# Designing a minibinder against a RelE/ParE family toxin

The target is a type II toxin-antitoxin system RelE/ParE family toxin from Pseudomonadota.

Target sequence: MPPVPIRVRPRARRDIDAAFGHYLGEAGVEVALHFADEVEQALHLLARQPGLGSHRHAAWLRWPALRSWPLRPWPYVVLYQQLQDHLDIVRVLHTARDIAASLAGADDQG

Starting minibinder: RRRRRRRRMRRFIRRIADALGVYNWGDFDPEEEDEEEDDDEYDALLARYRARIAAAGTKEEKKELLREILRDLMEMQQ

Co-folded model of the target and the binder:
């Protein structure tokens, strides 16, 4: 049936937690909760329609299955791929960040 | 140190959100579960809310409780 199970990688969960904490500290509880709501809505949409995200990064990262979905109006992007039996949420990155460096694990900032 | 404290705060928030089940983000990989951190401030905060966390049934109740917990957490960090 249409929605595939969602698996959020540990690093992607840490991305979400860090972004949430950022908004909590900088803009307050309501903004942070709104961000979390938007993340949840985006993941459920992608679980129903995994093909919505763009392949824009796939070729230059040499990761053919990788798709990106912007969390508008938030300056974050969900990086994900559809695997055989689930949706694999790889990262949730701020759009100003170097995606290649982030996927290599160079971006541990609190 | 500020960076260490922010990591502890984020981990605590994750624990609360998971305990409430307020966001349905699918399965999380349990691989990197650290040993539980002992932080008396966070344990005391959790203790104040434990029964209400267990009793919250609807998504609206869970979100309202999370909001209240986060307000207390932010005041504790002042």
């Amino acid at each position: 049936m249409p929605p595939v199970p969602i698996r959020v990688r540990p690093r992607a969960r840490r991305d979400i937690d860090a972004a949430f904490g950022h908004y909590l500290g900088e803009a307050g509880v309501e903004v942070a909760l709104h961000f979390a709501d938007e993340v949840e809505q985006a993941l459920h949409l992608l679980a129903r329609q995994p093909g919505l995200g763009s392949h824009r990064h796939a070729a230059w990262l040499r990761w053919p299955a990788l798709r990106s979905w912007p969390l508008r109006p938030w300056p974050y992007v969900v990086l994900y791929q559809q695997l055989q039996d689930h949706l694999d949420i790889v990262r949730v990155l701020h759009t100003a960040r170097d995606i290649a460096a982030s996927l290599a694990g160079a971006d541990d900032q609190g | 140190r500020r960076r260490r404290r922010r990591r502890r705060m984020r981990r605590f928030i994750r624990r609360i959100a998971d305990a409430l089940g307020v966001y349905n983000w699918g399965d999380f990989d349990p691989e990197e579960e650290d040993e539980e951190e002992d932080d008396d401030e966070y344990d005391a905060l959790l203790a104040r809310y434990r029964a209400r966390i267990a009793a919250a049934g609807t998504k609206e109740e869970k979100k309202e409780l999370l909001r209240e917990i986060l307000r207390d957490l932010m005041e504790m960090q002042q």

All structures and binding outcomes described here were produced by a model, and none was measured.

## Charged side chains on helices 1 and 3

The first variant made two mutations in binder helix 1, R14→W and D18→W. Binder R14 had formed a salt bridge with target D17 while lying against the like-charged target R13, and binder D18 had paired with that same R13. Predicted affinity was about unchanged, so the starting design was kept. W14 packed on both target residues and hydrogen-bonded to D17, while W18 found no lasting contact. New packing and relief of repulsion may have offset the lost salt bridges.

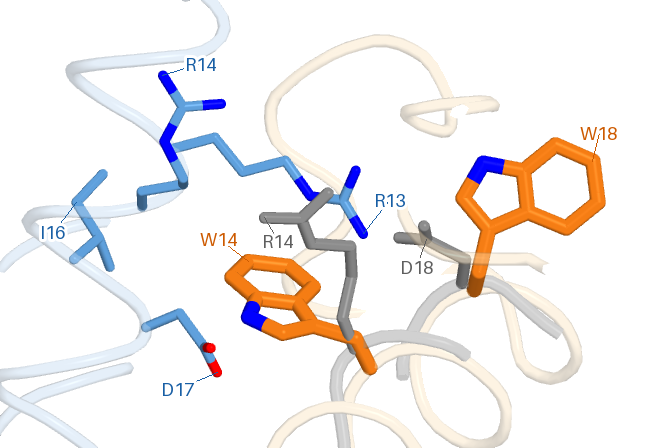
R14→W and D18→W near target R13, R14, I16 and D17, with old side chains in gray, new ones in orange and target residues in blue. The close-ups each come from a single predicted structure, whose polar contacts are dashed; the description keeps to bonds found in a majority of the models.

In binder helix 3, R71→K altered an arginine that formed a salt bridge with target E30. The mutation was predicted to be neutral and was not adopted. Although lysine preserved the charge, it lost the bridge and only grazed target V29, suggesting that this ion pair contributed little.

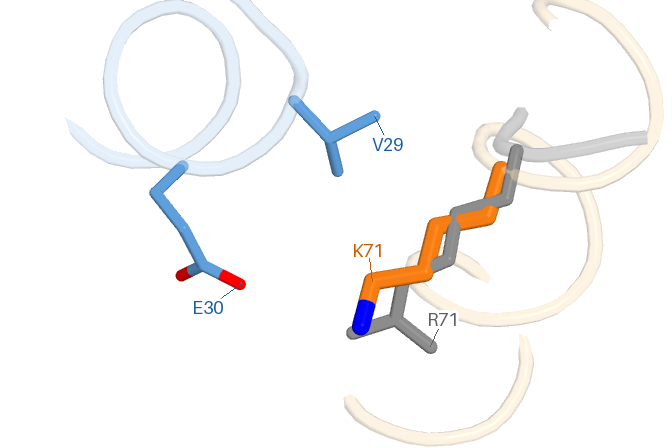
R71→K beside target V29 and E30.

R71→Q removed the charge from the same partner of target E30. This variant also ranked level with the starting design, which stayed in place. Glutamine packed on target V29 instead. Binder R67 also paired with E30 in the starting design, which may explain why R71 was dispensable.

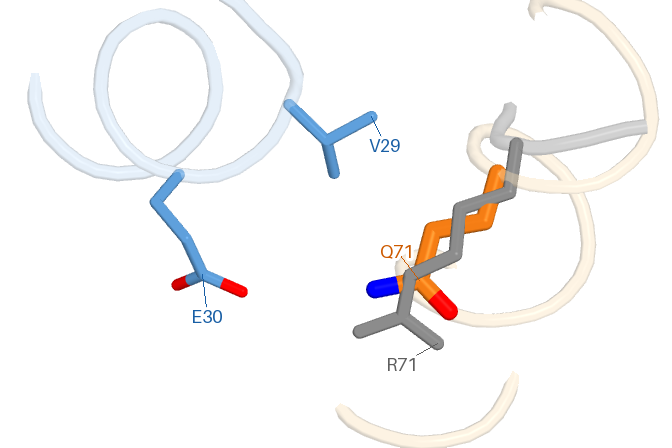
R71→Q with target V29 and E30.

## Binder positions 70 and 23

L70→N replaced a helix 3 leucine that rested on target F20, L24, V29 and L33. Predicted binding was far weaker, and the mutation was dropped. The model could not place this binder with confidence, so its contacts are unknown. A small polar amide is probably a poor substitute for leucine on such a hydrophobic patch.

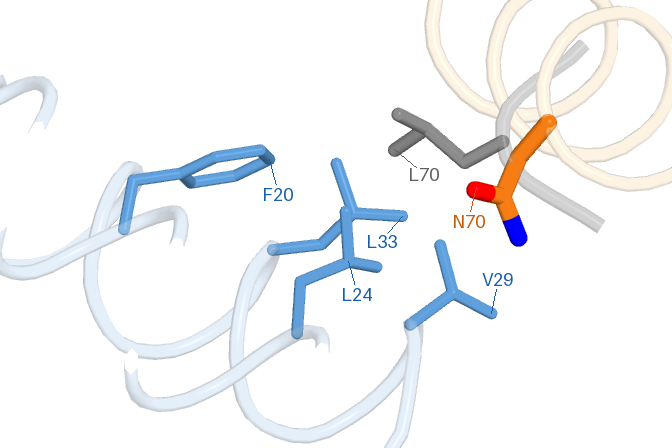
L70→N at target F20, L24, V29 and L33.

In the binder's loop, Y23→R changed a tyrosine that packed on target A36, D37 and E40 and hydrogen-bonded to D37. The variant ranked far worse and was discarded. Despite the acidic residues nearby, arginine made no persistent contact, and the backbone hydrogen bond between binder N24 and target E40 disappeared. The site appeared to need a ring's packing surface more than a complementary charge.

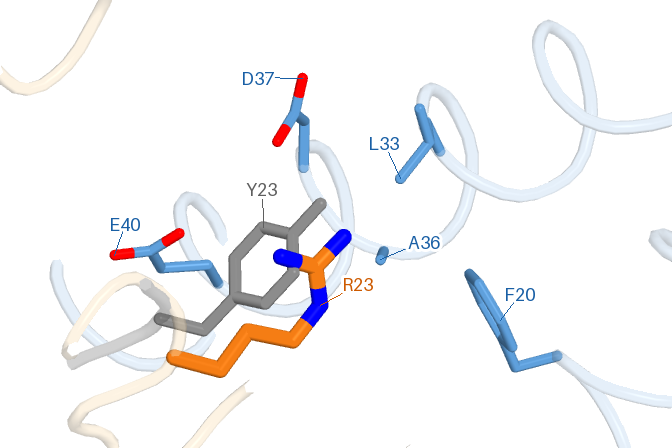
Y23→R among target F20, L33, A36, D37 and E40.

The next variant combined V22→I with L70→Q. Binder V22, in the loop, had only brushed target E40, whereas L70 covered the hydrophobic patch. Predicted affinity was lower, and neither mutation was kept. The binder shifted on the target: I22 packed on target F20 and L33, Q70 touched target L24 and hydrogen-bonded to its backbone, and binder Y23 lost its hold on target D37 and E40. A polar residue at 70 is again a plausible cause, although the two mutations cannot be separated.

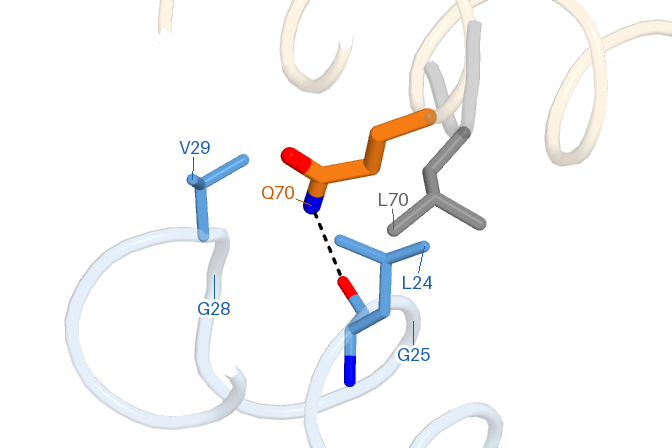
L70→Q near target L24, G25, G28 and V29, with the old binder superimposed on the new pose.

Y23→W put a larger ring in place of the tyrosine lying on target A36, D37 and E40. It was predicted to stabilize the complex, and this variant became the best design so far. Tryptophan retained the hydrogen bond to D37 and the packing on A36 and E40, and also reached target F20 and L33. Its indole probably suited the site because it can donate a hydrogen bond while covering more nonpolar surface than tyrosine.

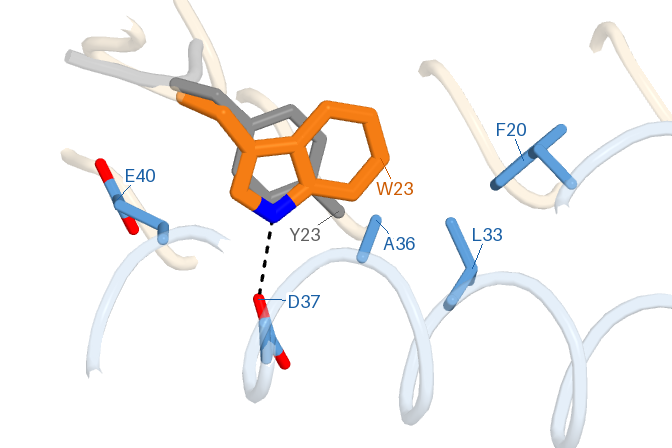
Y23→W among target F20, L33, A36, D37 and E40.

## Helix 1 opposite target D17

On the W23 background, R14→N was paired with D29→E. Binder R14 lay against target R13 and formed a salt bridge with target D17, while binder D29, in the loop, paired with target R7. The variant ranked worse and was set aside. N14 hydrogen-bonded to R13 and packed on D17, and E29 packed on target P10. Both salt bridges were gone, and either loss could have contributed.

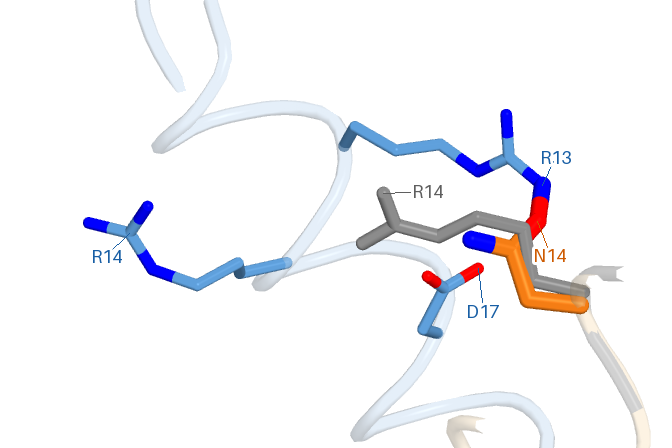
R14→N facing target R13, R14 and D17.

R14→D, made alone, reversed the charge of the binder residue paired with target D17. The model predicted much weaker binding, so arginine stayed. The aspartate sat against D17, turning an attraction into a likely repulsion, and binder R10 lost its contact with target A18. Since the earlier variant with tryptophan at 14 had been tolerated, avoiding a negative charge here may matter more than supplying a positive one.

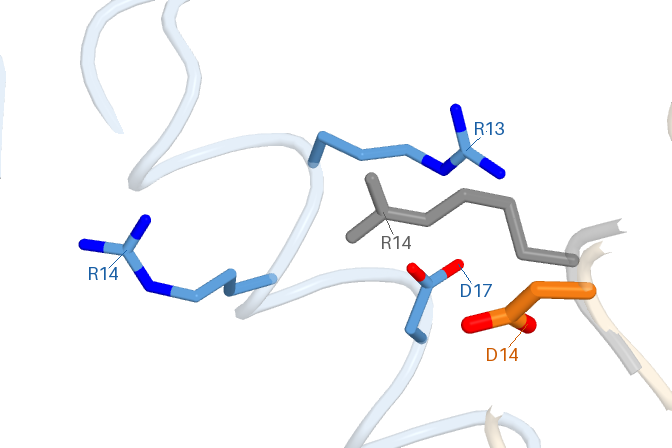
R14→D facing target R13, R14 and D17.

One helical turn away, R10→D reversed the charge of a binder arginine that packed on target D17 and A18. Predicted affinity hardly moved, and the best design so far was unchanged. This aspartate only skimmed target D17, A18 and G21, perhaps staying too far from D17 to pay the same penalty.

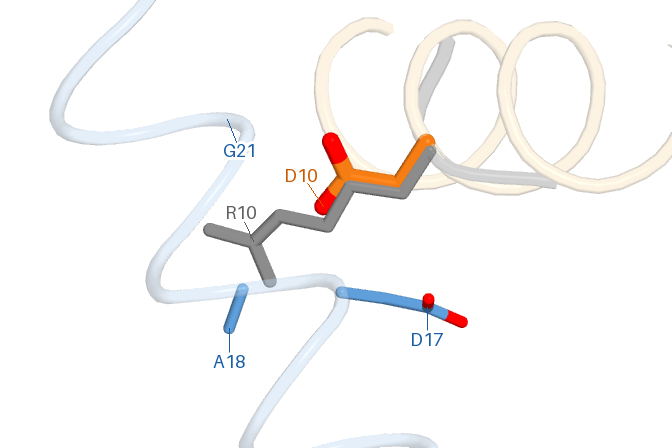
R10→D near target D17, A18 and G21.

R10→L offered a hydrophobic side chain in place of the arginine on target D17 and A18. It too was predicted to be neutral and was not carried forward. Leucine packed on D17, and binder R6 gained a hydrogen bond to the backbone of A18. Tolerance of such different residues suggests that position 10 was peripheral.

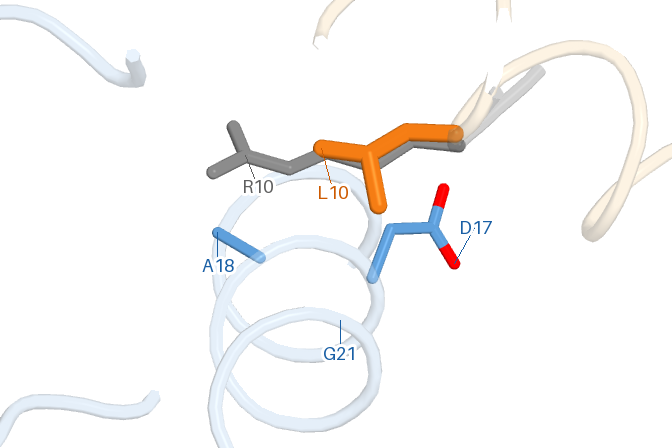
R10→L near target D17, A18 and G21.

## The loop and helix 3 along target residues 20 to 44

N24→K and R67→H were tried together. Binder N24 made backbone hydrogen bonds with target E40 and H44; binder R67 packed on target V29, E30 and L33 and formed a salt bridge with E30. The pair was predicted to be strongly deleterious and was rejected. K24 had no stable contact, H67 kept the packing without the bridge, and binder W23 lost its hydrogen bond to target D37. Polar contacts thus gave way in both the loop and the helix, and either site might explain the drop.

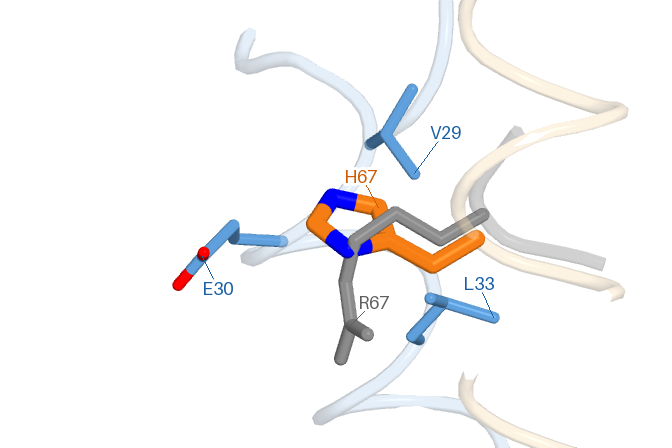
R67→H against target V29, E30 and L33.

W23→N with N24→S changed adjacent loop residues. The tryptophan had spanned target F20, L33, A36 and E40 and bonded to D37, and the asparagine had held target E40 and H44. Predicted affinity was much lower, and both original residues stayed. N23 touched only A36, and S24 made no steady contact. Losing the large ring is a likely cause, though the serine may have shared in the effect.

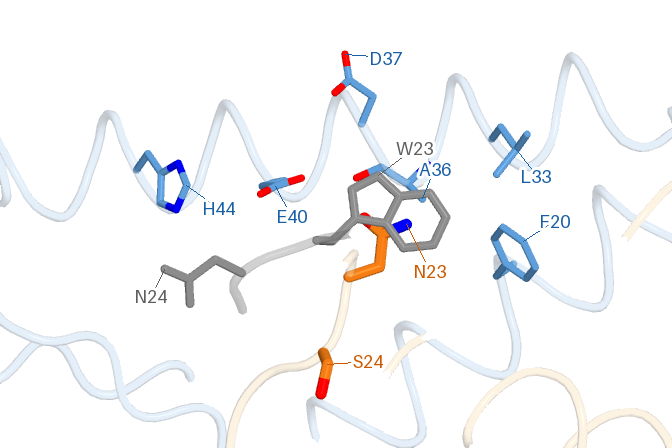
W23→N and N24→S with target F20, L33, A36, D37, E40 and H44.

K59→A and R67→M removed two positive charges from binder helix 3. K59 had paired with target E40, and R67 with target E30. The variant ranked far below the best design so far and was not kept. Alanine lost touch with the target, while methionine preserved the packing on target V29, E30 and L33. The salt bridge from binder D18 to target R13 and the hydrogen bond from binder W23 to target D37 also vanished. Both variants at 67 kept its packing but lost its salt bridge, which hints that the charge mattered, although each carried a second mutation.

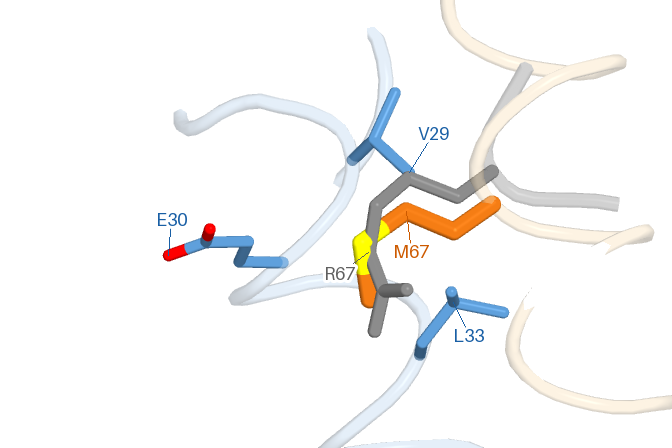
R67→M against target V29, E30 and L33.

L70→W enlarged the binder residue that, in this design, packed on target F20, L24 and V29. It was predicted to destabilize the complex greatly, so leucine remained. Tryptophan touched L24 and V29 but not F20. Nearby, binder R71 lost its bridge to target E30 and binder M74 came away from target L24. Hydrophobicity alone was apparently insufficient, and the ring may have been too bulky to let helix 3 settle.

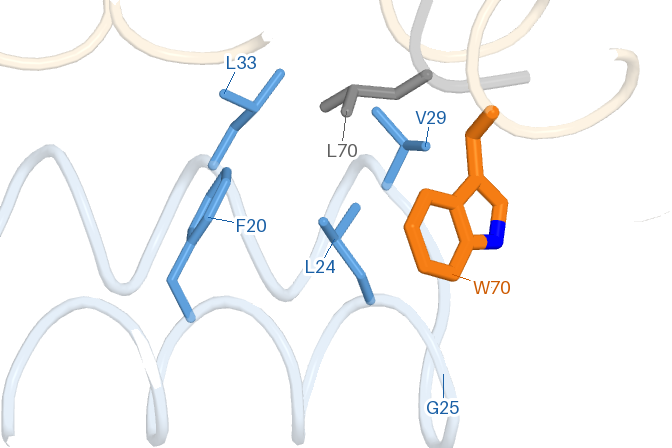
L70→W at target F20, L24, G25, V29 and L33.

W23→N was then combined with L70→Y, altering two binder residues that both packed on target F20. Predicted binding was far weaker, and the variant was abandoned. No reliable pose emerged from which to read contacts. The result was consistent with the earlier costs of losing the ring at 23 and adding one at 70, without isolating either.

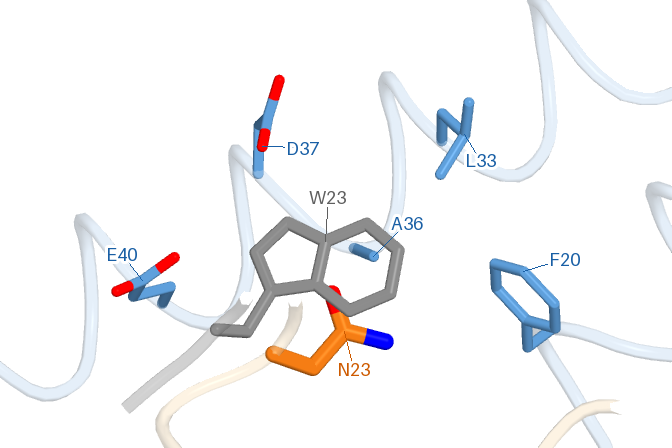
W23→N among target F20, L33, A36, D37 and E40.

Another variant joined N24→Q with L66→K. Binder N24 hydrogen-bonded to target E40 and H44, and binder L66 packed on target L33. It ranked much worse and was not retained. Again the model found no trustworthy placement. Putting a charge against L33 could be costly, but a contribution from the longer amide at 24 cannot be excluded.

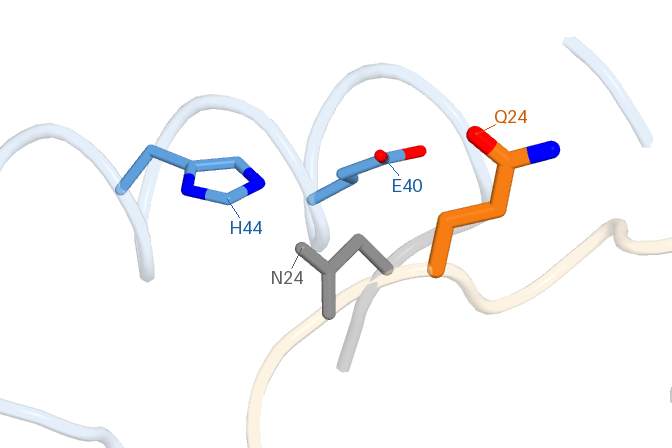
N24→Q beside target E40 and H44.

## The loop beside the target strand, and its surroundings

D27→F and F28→E exchanged the order of an acidic and an aromatic residue in the binder's loop. D27 had made backbone-to-backbone hydrogen bonds with target I6 and V8, and F28 had packed on V8. Predicted affinity was higher, making this the best design so far.

F27 now packed on target V8 and R13, while E28 packed on target R7 and V8. Binder G26 and E28 both paired with the backbone of V8. Binder W25 gained a hydrogen bond to target E40, although W23 lost its bond to target D37 and some packing. The loop seems to have found a better register along the strand, with a ring against V8 and an acid near the basic R7. The gain belongs to the pair, since neither mutation was tried alone.

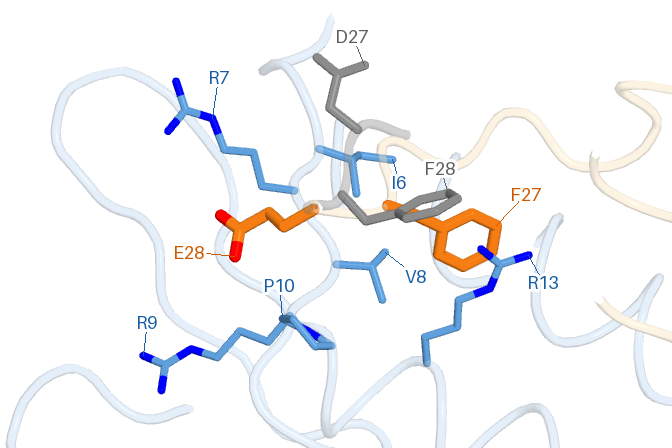
D27→F and F28→E along target I6, R7, V8, R9, P10 and R13.

On this new background, M9→R in helix 1 was combined with N24→D in the loop. Neither binder residue had a steady target contact at this stage. Predicted binding was weaker, so both mutations were dropped. R9 grazed target G21 and G25, and D24 made a backbone hydrogen bond with target E40, while binder W25 lost its own bond to E40. An added negative charge near E40 may have been unfavorable, but the contacts do not settle the cause.

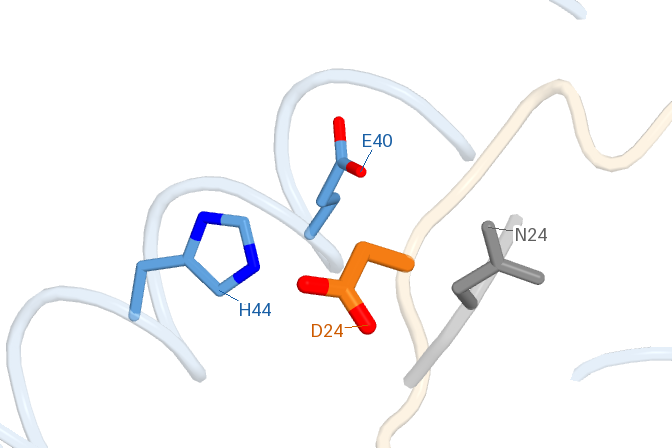
N24→D beside target E40 and H44.

## What the target wants from a binder

The best design overall carried Y23→W, D27→F and F28→E. It ranked far better than the starting design, and its interface was predicted with confidence.

Final minibinder: RRRRRRRRMRRFIRRIADALGVWNWGFEDPEEEDEEEDDDEYDALLARYRARIAAAGTKEEKKELLREILRDLMEMQQ

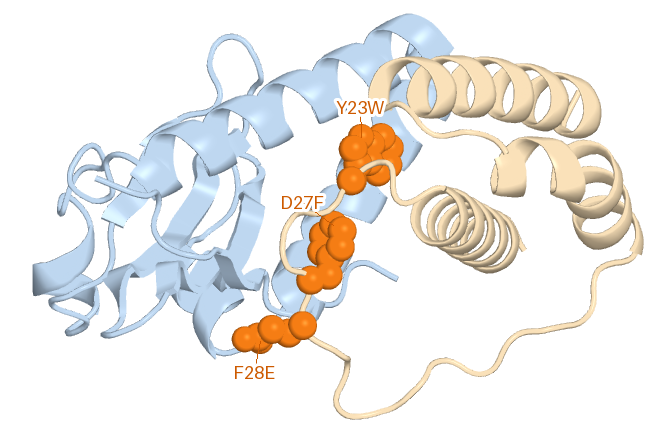
The whole final complex, with the target in pale blue, the binder in pale orange and side chains that differ from the start as orange spheres.

The predictions favor close hydrophobic packing around target F20, L24, V29 and L33. Binder position 70 was best served by leucine, flanked by L66 and M74, and every variant with a polar or aromatic residue there ranked worse. Position 23 favored a large aromatic ring, with tryptophan ahead of tyrosine. Binder W25 packed on target I16, A36, V39, E40 and L43, though it was never mutated. Along the target strand, the model preferred F27 with E28, together with backbone pairing to target V8.

Around this core, the predictions support keeping binder K59 and R67 opposite target E40 and E30, and N24 in the loop, although that evidence came only from double mutants. Binder positions 10 and 71 tolerated the replacements tried. The clearest things to avoid, by these predictions, are an acid at binder 14 facing target D17, arginine in place of the ring at 23, and either a small polar residue or a bulky ring at 70.